An exposed leucine on a β-strand lies amid the site considered here, flanked by nonpolar loop residues and by polar and charged side chains. It belongs to a blue (type 1) copper domain-containing protein from Actinomycetota, and the sequence may represent only one domain.

Target sequence: MSVAMVAVLLLAACAPDPDDSARATRSTELPGPTATVAPAAQPSGSHPANGISASVLSLDNNFLPQVLTIAAGTEVLFENNGRNDHDVTPVGDLERATWGVAPAAFAPTGTYSHVFTQPGRYEYFCTIHGTATAGMIGTIVVTEP

Starting 79-residue minibinder: QEAERIIRELEEIKKKGGDKEEIKKVLEKNKDFFLKYESLRILYEYYMNKMENGEEFDPEDTLFYLKRELEKVKAKLAQ

In silico complex, binder last:
């Protein structure tokens, strides 16, 4: 008689990893086309450190919170609270020259901090577990004080 | 002292197979402590929200992250 088959495939319903910001995506649509050649609005200016800190935890597959809103001058402390190496890589060439941390300096238990002095929207990702638009991604929204 | 006690409770849950309801009870019992420290609050709100919404999470990962962060808070308090 045939081997009793069988039931192994019945377990295929399990999702392997429920911590799933690795599946997150972000809209990459910029504001609509600028039909006018208005100069870029002047930046609001730089706001020095305000003495406040906020945290982002790097779990094994996501940044938490994925979107963090702070006032300009706030220090953000990125902590690697997982078991994987990570990095914090800003989206954009100029931003990569300004802040972020490489994997060699952000192993488990590692920390990295940056004071965000100018209002704006600062997108970032882990190059190991994501791309600029999907996977392990995050956003720092910096508002006027 | 509270951090150390909570760590021991989480270790017992891990030894017993990582029951999600027992994790929830530890979070609820110690809500005030978790909300006092920002990194613990972030984890507390994240997992309580998942539990309220019936979202999946891996309890072994949750226990690991909670313990790691409690160890950091314990070390800060010992200074």
């Amino acid at each position: 008689m045939s081997v009793a088959m069988v039931a192994v495939l019945l377990l295929a319903a399990c999702a392997p990893d429920p911590d799933d910001s690795a599946r997150a995506t972000r809209s990459t649509e910029l504001p609509g086309p600028t039909a006018t050649v208005a100069p870029a609005a002047q930046p609001s200016g730089s706001h020095p450190a305000n003495g406040i800190s906020a945290s982002v935890l790097s779990l094994d597959n996501n940044f938490l919170p994925q979107v963090l809103t702070i006032a300009a001058g706030t220090e953000v402390l990125f902590e690697n609270n997982g078991r994987n190496d990570h990095d914090v890589t800003p989206v954009g060439d100029l931003e990569r020259a300004t802040w972020g941390v490489a994997p060699a300096a952000f192993a488990p238990t590692g920390t990295y901090s940056h004071v965000f002095t100018q209002p704006g929207r600062y997108e970032y990702f882990c190059t190991i577990h994501g791309t600029a638009t999907a996977g392990m991604i995050g956003t720092i929204v910096v508002t006027e004080p | 002292q509270e951090a150390e006690r909570i760590i021991r409770e989480l270790e017992e849950i891990k030894k017993k197979g990582g029951d999600k309801e027992e994790i929830k009870k530890v979070l609820e019992k110690n809500k005030d402590f978790f909300l006092k420290y920002e990194s613990l609050r972030i984890l507390y709100e994240y997992y309580m929200n998942k539990m309220e919404n019936g979202e999946e999470f891996d309890p072994e990962d949750t226990l690991f992250y909670l313990k790691r962060e409690l160890e950091k808070v314990k070390a800060k308090l010992a200074q």

All structures and outcomes below reflect a computational prediction of the interface rather than an experiment. The binder meets that leucine, Leu57, and its surroundings through helices 3 and 4. Each trial modifies the baseline, the best design so far. Substituted residues are always the binder's, and the partners they contact are the target's.

The first trial changes tyrosine 65 to glutamine in helix 4. The tyrosine rests against Leu59, Asp60 and Gly82 and hydrogen-bonds to Asp60 and Asn81. The predicted affinity falls far below the baseline's. Glutamine retains Leu59 and Asn81 but loses Asp60 and Gly82, suggesting that this loop needs the ring's breadth and reach.

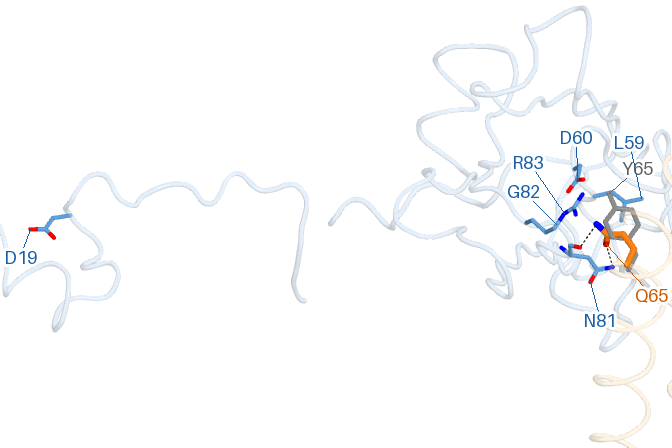
Tyrosine 65 to glutamine near target Leu59, Asp60 and Asn81, with the old side chain gray, the new orange and the target blue. Dashes in these pictures mark polar contacts in a single prediction; the text counts only contacts that most of the models share.

Next, aspartate 58 to asparagine alters a loop residue that grazes Pro18. The modelled complex is stabilized, and the substitution is kept. Asparagine lies against Asp17; shedding a negative charge near this acidic stretch may help, although the contact is peripheral.

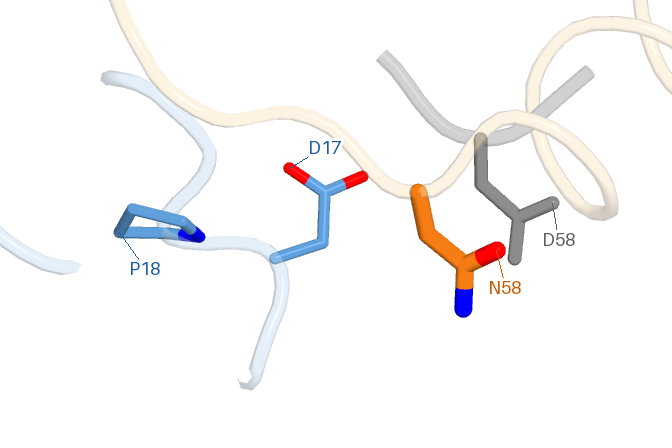
Aspartate 58 to asparagine beside target Asp17 and Pro18.

In the same loop, glutamate 56 to tyrosine replaces a side chain touching Pro18. The prediction shows no appreciable change. The ring spreads over Pro16, Asp17 and Pro18, so extra contact here apparently adds little.

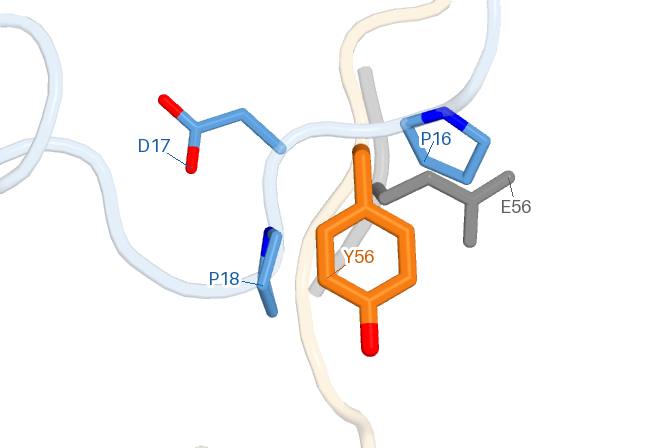
Glutamate 56 to tyrosine against target Pro16, Asp17 and Pro18.

Glutamate 69 to asparagine concerns a helix 4 residue that hydrogen-bonds to Asn81 but sits near the like-charged Glu79. Predicted binding is judged equivalent. The shorter amide removes the repulsion and keeps the bond but no longer packs against Asn81, changes that may cancel.

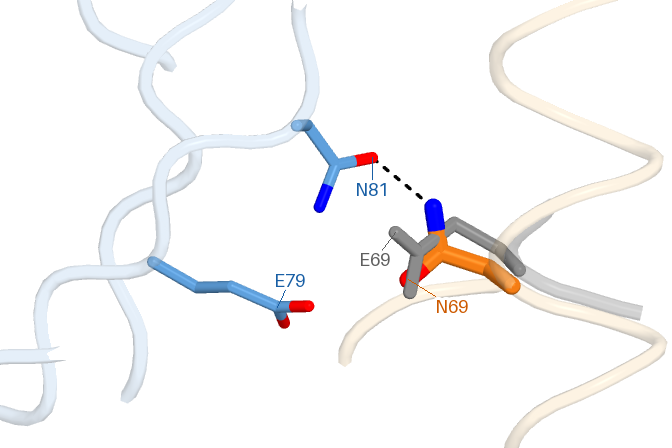
Glutamate 69 to asparagine near target Glu79 and Asn81.

Glutamate 69 to glutamine starts from those same contacts. Its computed affinity exceeds the baseline's, and it is carried forward. Glutamine hydrogen-bonds to Glu79 and Asn81 and reaches Leu57. The likely advantage is a neutral side chain long enough to pack across the site.

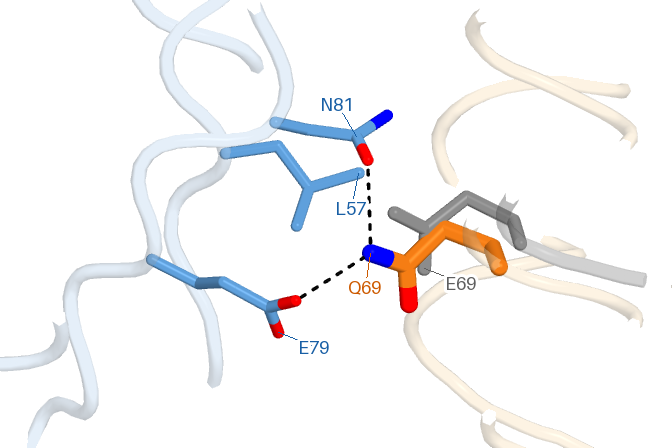
Glutamate 69 to glutamine among target Leu57, Glu79 and Asn81.

One trial combines leucine 43 to alanine, glutamate 56 to arginine, aspartate 61 to serine and phenylalanine 64 to histidine. The leucine touches Leu57, the glutamate has no stable partner, the aspartate pairs with Arg83, and the phenylalanine covers Gly82 and Arg83. The complex is predicted to be greatly destabilized. No reliable binding arrangement emerges; lost hydrophobic packing is plausible, but no single substitution can be blamed.

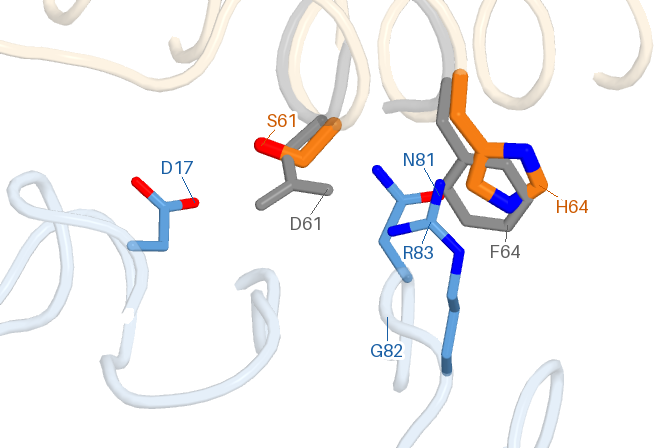
Phenylalanine 64 to histidine and aspartate 61 to serine, superimposed on the earlier pose near target Gly82 and Arg83.

Leucine 43 to phenylalanine enlarges a helix 3 contact with Leu57. The prediction is a regression from the baseline. The ring additionally reaches Leu59, Leu64 and Asn81, but the binder's Tyr46 loses its hydrogen bond to Asn62. The added bulk may disturb the neighbouring fit.

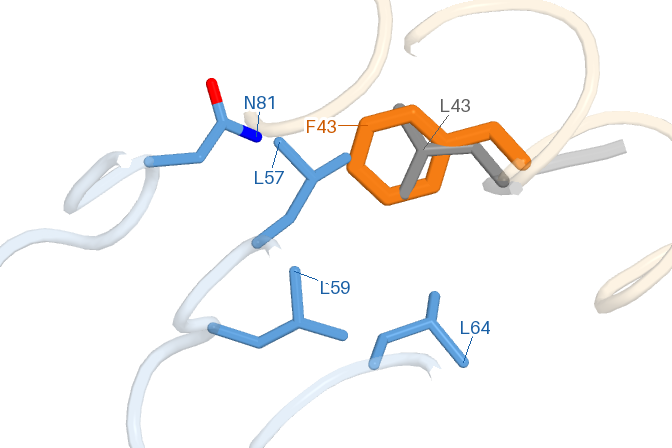
Leucine 43 to phenylalanine among target Leu57, Leu59, Leu64 and Asn81.

Glutamine 69 to methionine replaces the amide bonded to Glu79 and Asn81. Modelled binding is comparable, and glutamine stays. Methionine still packs against Leu57 and Asn81 without those bonds. Although nearby contacts also rearrange, this suggests that length and neutrality matter most.

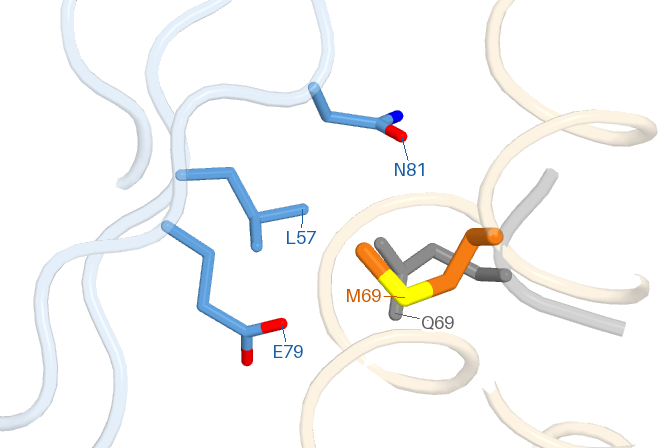
Glutamine 69 to methionine near target Leu57, Glu79 and Asn81.

Aspartate 61 to serine, now alone, alters a helix 4 residue that pairs with Arg83 but lies near Asp60. The expected affinity matches the baseline's. Serine hydrogen-bonds to Arg83, perhaps balancing the lost salt bridge with relief from repulsion. This substitution alone is therefore unlikely to explain the combined trial.

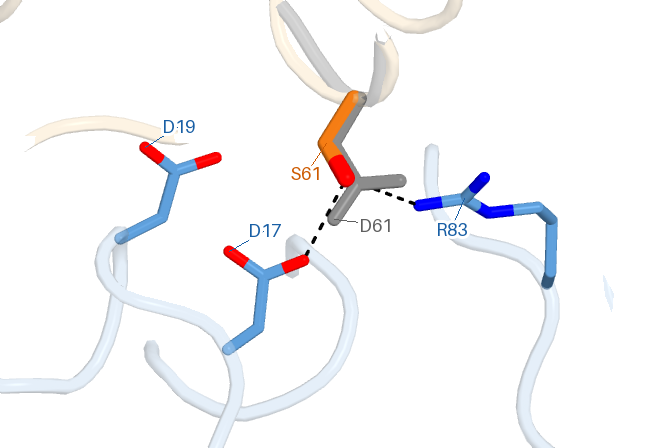
Aspartate 61 to serine near target Asp17, Asp19 and Arg83.

Arginine 68 to phenylalanine replaces a helix 4 side chain that lies against Asn81 and Thr109 and bonds to the Gly82 backbone. Computed stability is essentially unchanged. The ring contacts Glu79, Asn81 and Thr109, and this packing may compensate for the missing bond.

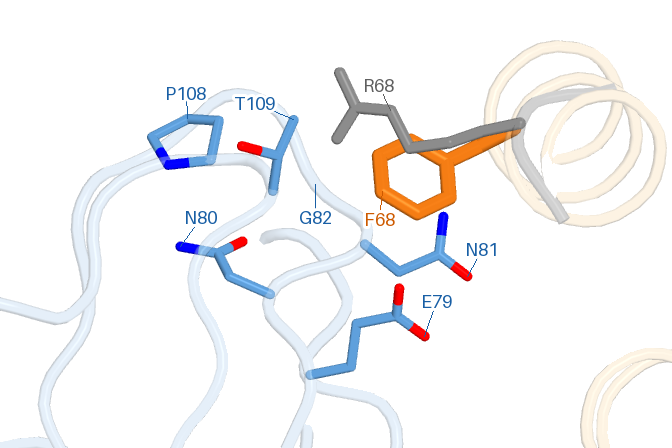
Arginine 68 to phenylalanine beside target Glu79, Asn81, Gly82 and Thr109.

Another trial joins glutamate 2 to arginine, lysine 16 to serine, serine 39 to lysine and phenylalanine 57 to isoleucine. Only the serine, in helix 3, has a persistent partner, Leu57. The prediction improves on the baseline, and all four are retained. Lysine 39 lies along Ser55 and Leu57 and forms a salt bridge with Glu79. It is the most visible explanation, though its contribution is not isolated.

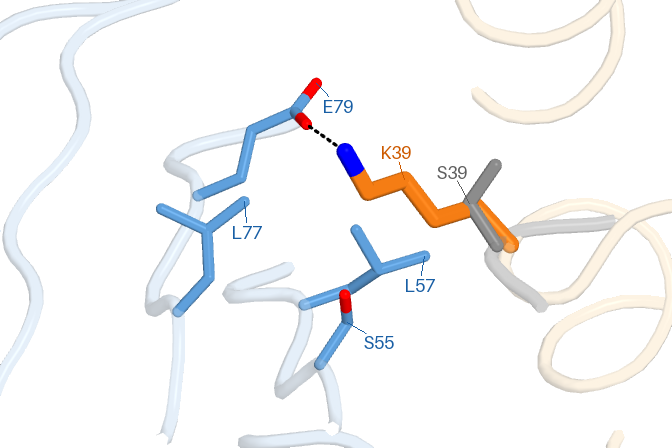
Serine 39 to lysine near target Ser55, Leu57 and Glu79.

Asparagine 58 to aspartate restores the original residue in place of one that now only brushes Asp17. Predicted binding is judged equivalent, and asparagine remains. Aspartate touches Pro18 instead. The earlier gain may thus depend on context, and charge alone does not explain it.

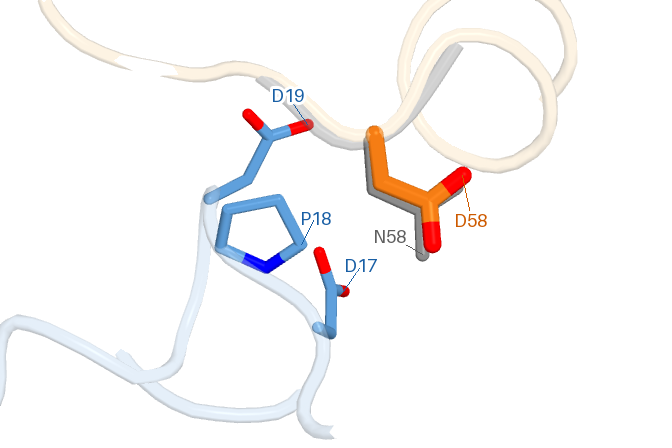
Asparagine 58 to aspartate near target Asp17, Pro18 and Asp19.

Lysine 39 to arginine exchanges the residue spanning Ser55, Leu57 and Glu79. The modelled affinity is level with the baseline's. Arginine preserves the salt bridge and the contacts with Ser55 and Leu57, which probably makes the two interchangeable.

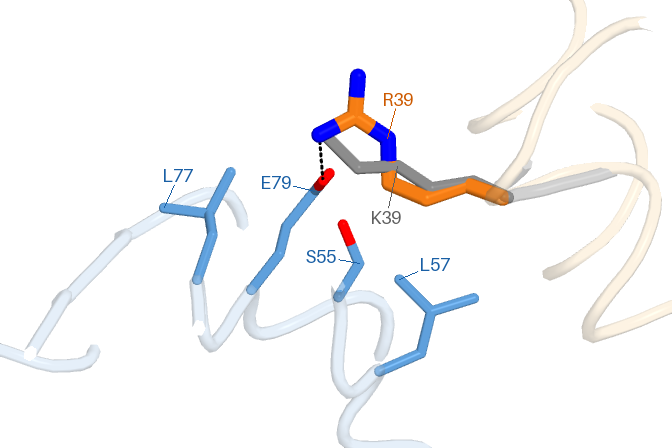
Lysine 39 to arginine near target Ser55, Leu57 and Glu79.

Methionine 51 to phenylalanine alters a helix 3 position with no lasting target contact. Predicted stability stays much the same. The ring likewise finds no partner, and a new salt bridge from the binder's Lys50 to Asp19 brings no evident benefit.

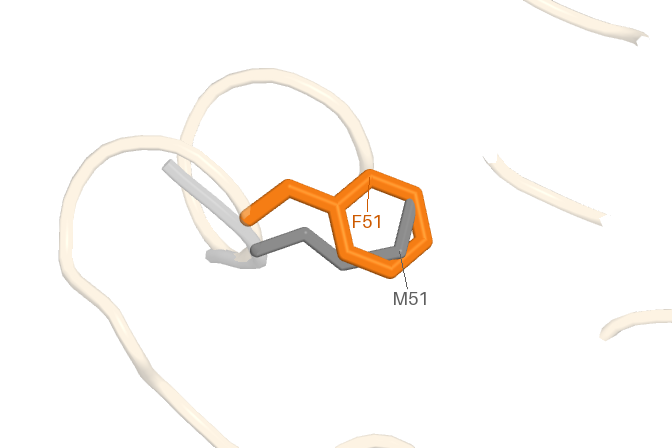
Methionine 51 to phenylalanine, with no target residue close enough to show.

Isoleucine 42 to leucine is then combined with asparagine 58 to proline, tyrosine 65 to glutamate and arginine 68 to phenylalanine. The isoleucine covers Ser55, Leu57, Leu64 and Pro65, and the asparagine skims Asp17. The tyrosine engages Leu59, Asp60 and Asn81, and the arginine Asn81, Gly82 and Thr109. The computed result is a regression. The binder shifts: leucine misses Ser55, proline has no partner, and phenylalanine trades Gly82 for Glu79. Glutamate keeps the tyrosine's contacts, but losing the ring and placing an acid near Asp60 could be costly. The combination leaves the cause unresolved.

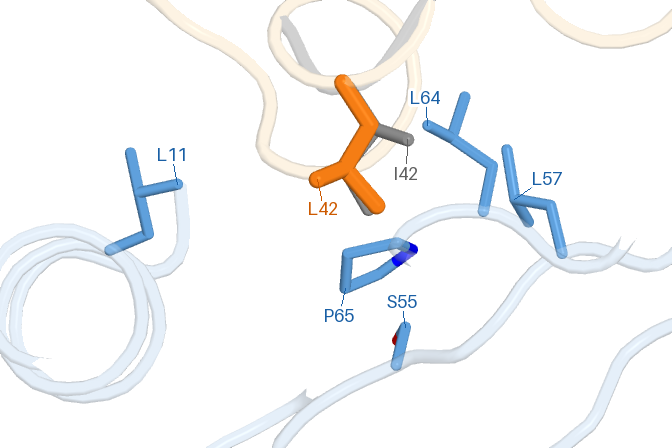
Isoleucine 42 to leucine near target Ser55, Leu57, Leu64 and Pro65, with the old binder superimposed on the new pose.

Isoleucine 42 to leucine is also tried alone, from the same helix 3 contacts. Its predicted binding is comparable to the baseline's. Leucine keeps Ser55, Leu64 and Pro65 but leaves Leu57, while the binder's Leu43 gains Leu59. The patch seems to accept either isomer, directing suspicion toward the preceding trial's other substitutions.

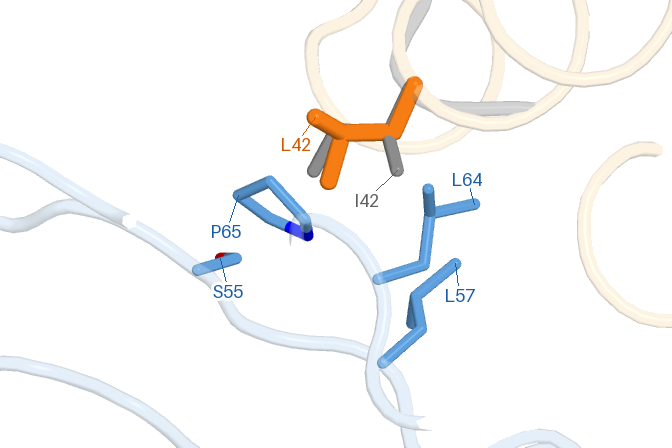
Isoleucine 42 to leucine against target Ser55, Leu57, Leu64 and Pro65.

Lysine 39 to histidine replaces the salt-bridge partner of Glu79. The expected affinity equals the baseline's. Histidine still packs against Ser55, Leu57 and Glu79 and hydrogen-bonds to Ser55, so filling this space may matter as much as carrying a charge.

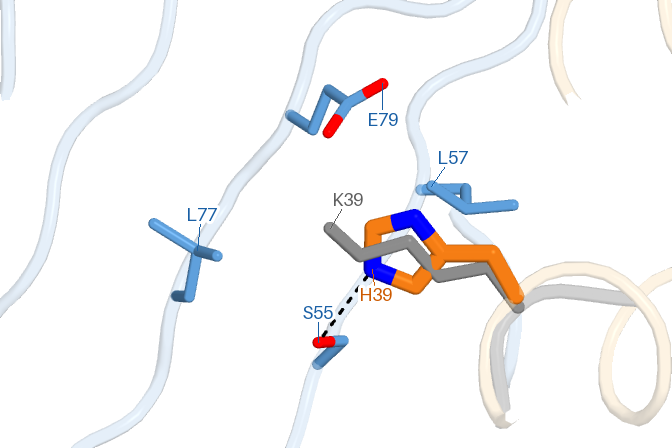
Lysine 39 to histidine near target Ser55, Leu57 and Glu79.

Lysine 50 to glutamate reverses a helix 3 charge lying near Arg23. The modelled complex is about as stable as before. Glutamate makes no persistent contact, suggesting that the original repulsion is unimportant.

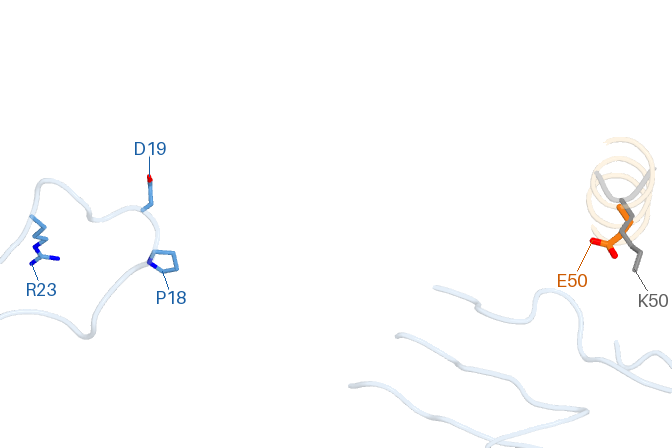
Lysine 50 to glutamate near target Pro18, Asp19 and Arg23.

The best design therefore carries Arg2, Ser16, Lys39, Ile57, Asn58 and Gln69. It is predicted to bind far better than the starting design, through a confidently modelled interface.

Final sequence: QRAERIIRELEEIKKSGGDKEEIKKVLEKNKDFFLKYEKLRILYEYYMNKMENGEEINPEDTLFYLKRQLEKVKAKLAQ

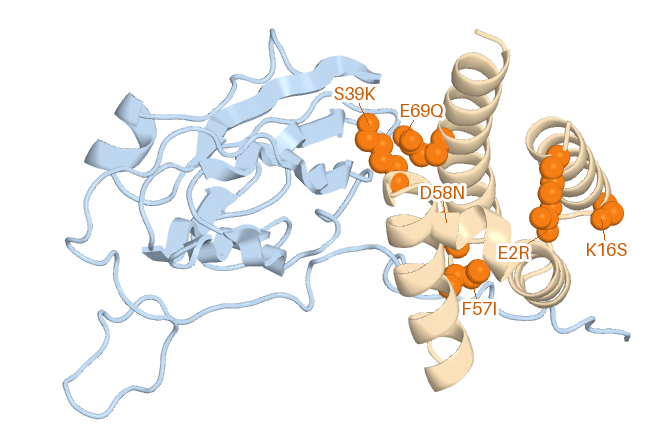
The final complex, with the target pale blue, the binder pale orange and side chains differing from the start as orange spheres.

Against this target, the predictions favor aliphatic side chains at binder positions 42 and 43 over the patch around target Leu57, with leucine preferred to phenylalanine at 43. They favor tyrosine at 65 against target Leu59 and Asp60, and a long neutral residue at 69 reaching Leu57 and Asn81. Lysine, arginine or histidine serves at 39, beside target Glu79. The binder's Glu38, Tyr46, Phe64 and Lys72 complete the interface, contacting Ser55, Asn62, Arg83 and Glu79 respectively, though none is tested alone. Positions 61 and 68 tolerate the alternatives tried, while 50, 51 and 56 offer no evident gain, and the benefit at 58 is uncertain. The predictions argue against an acid at 69, crowding at 43, or giving up the ring at 65.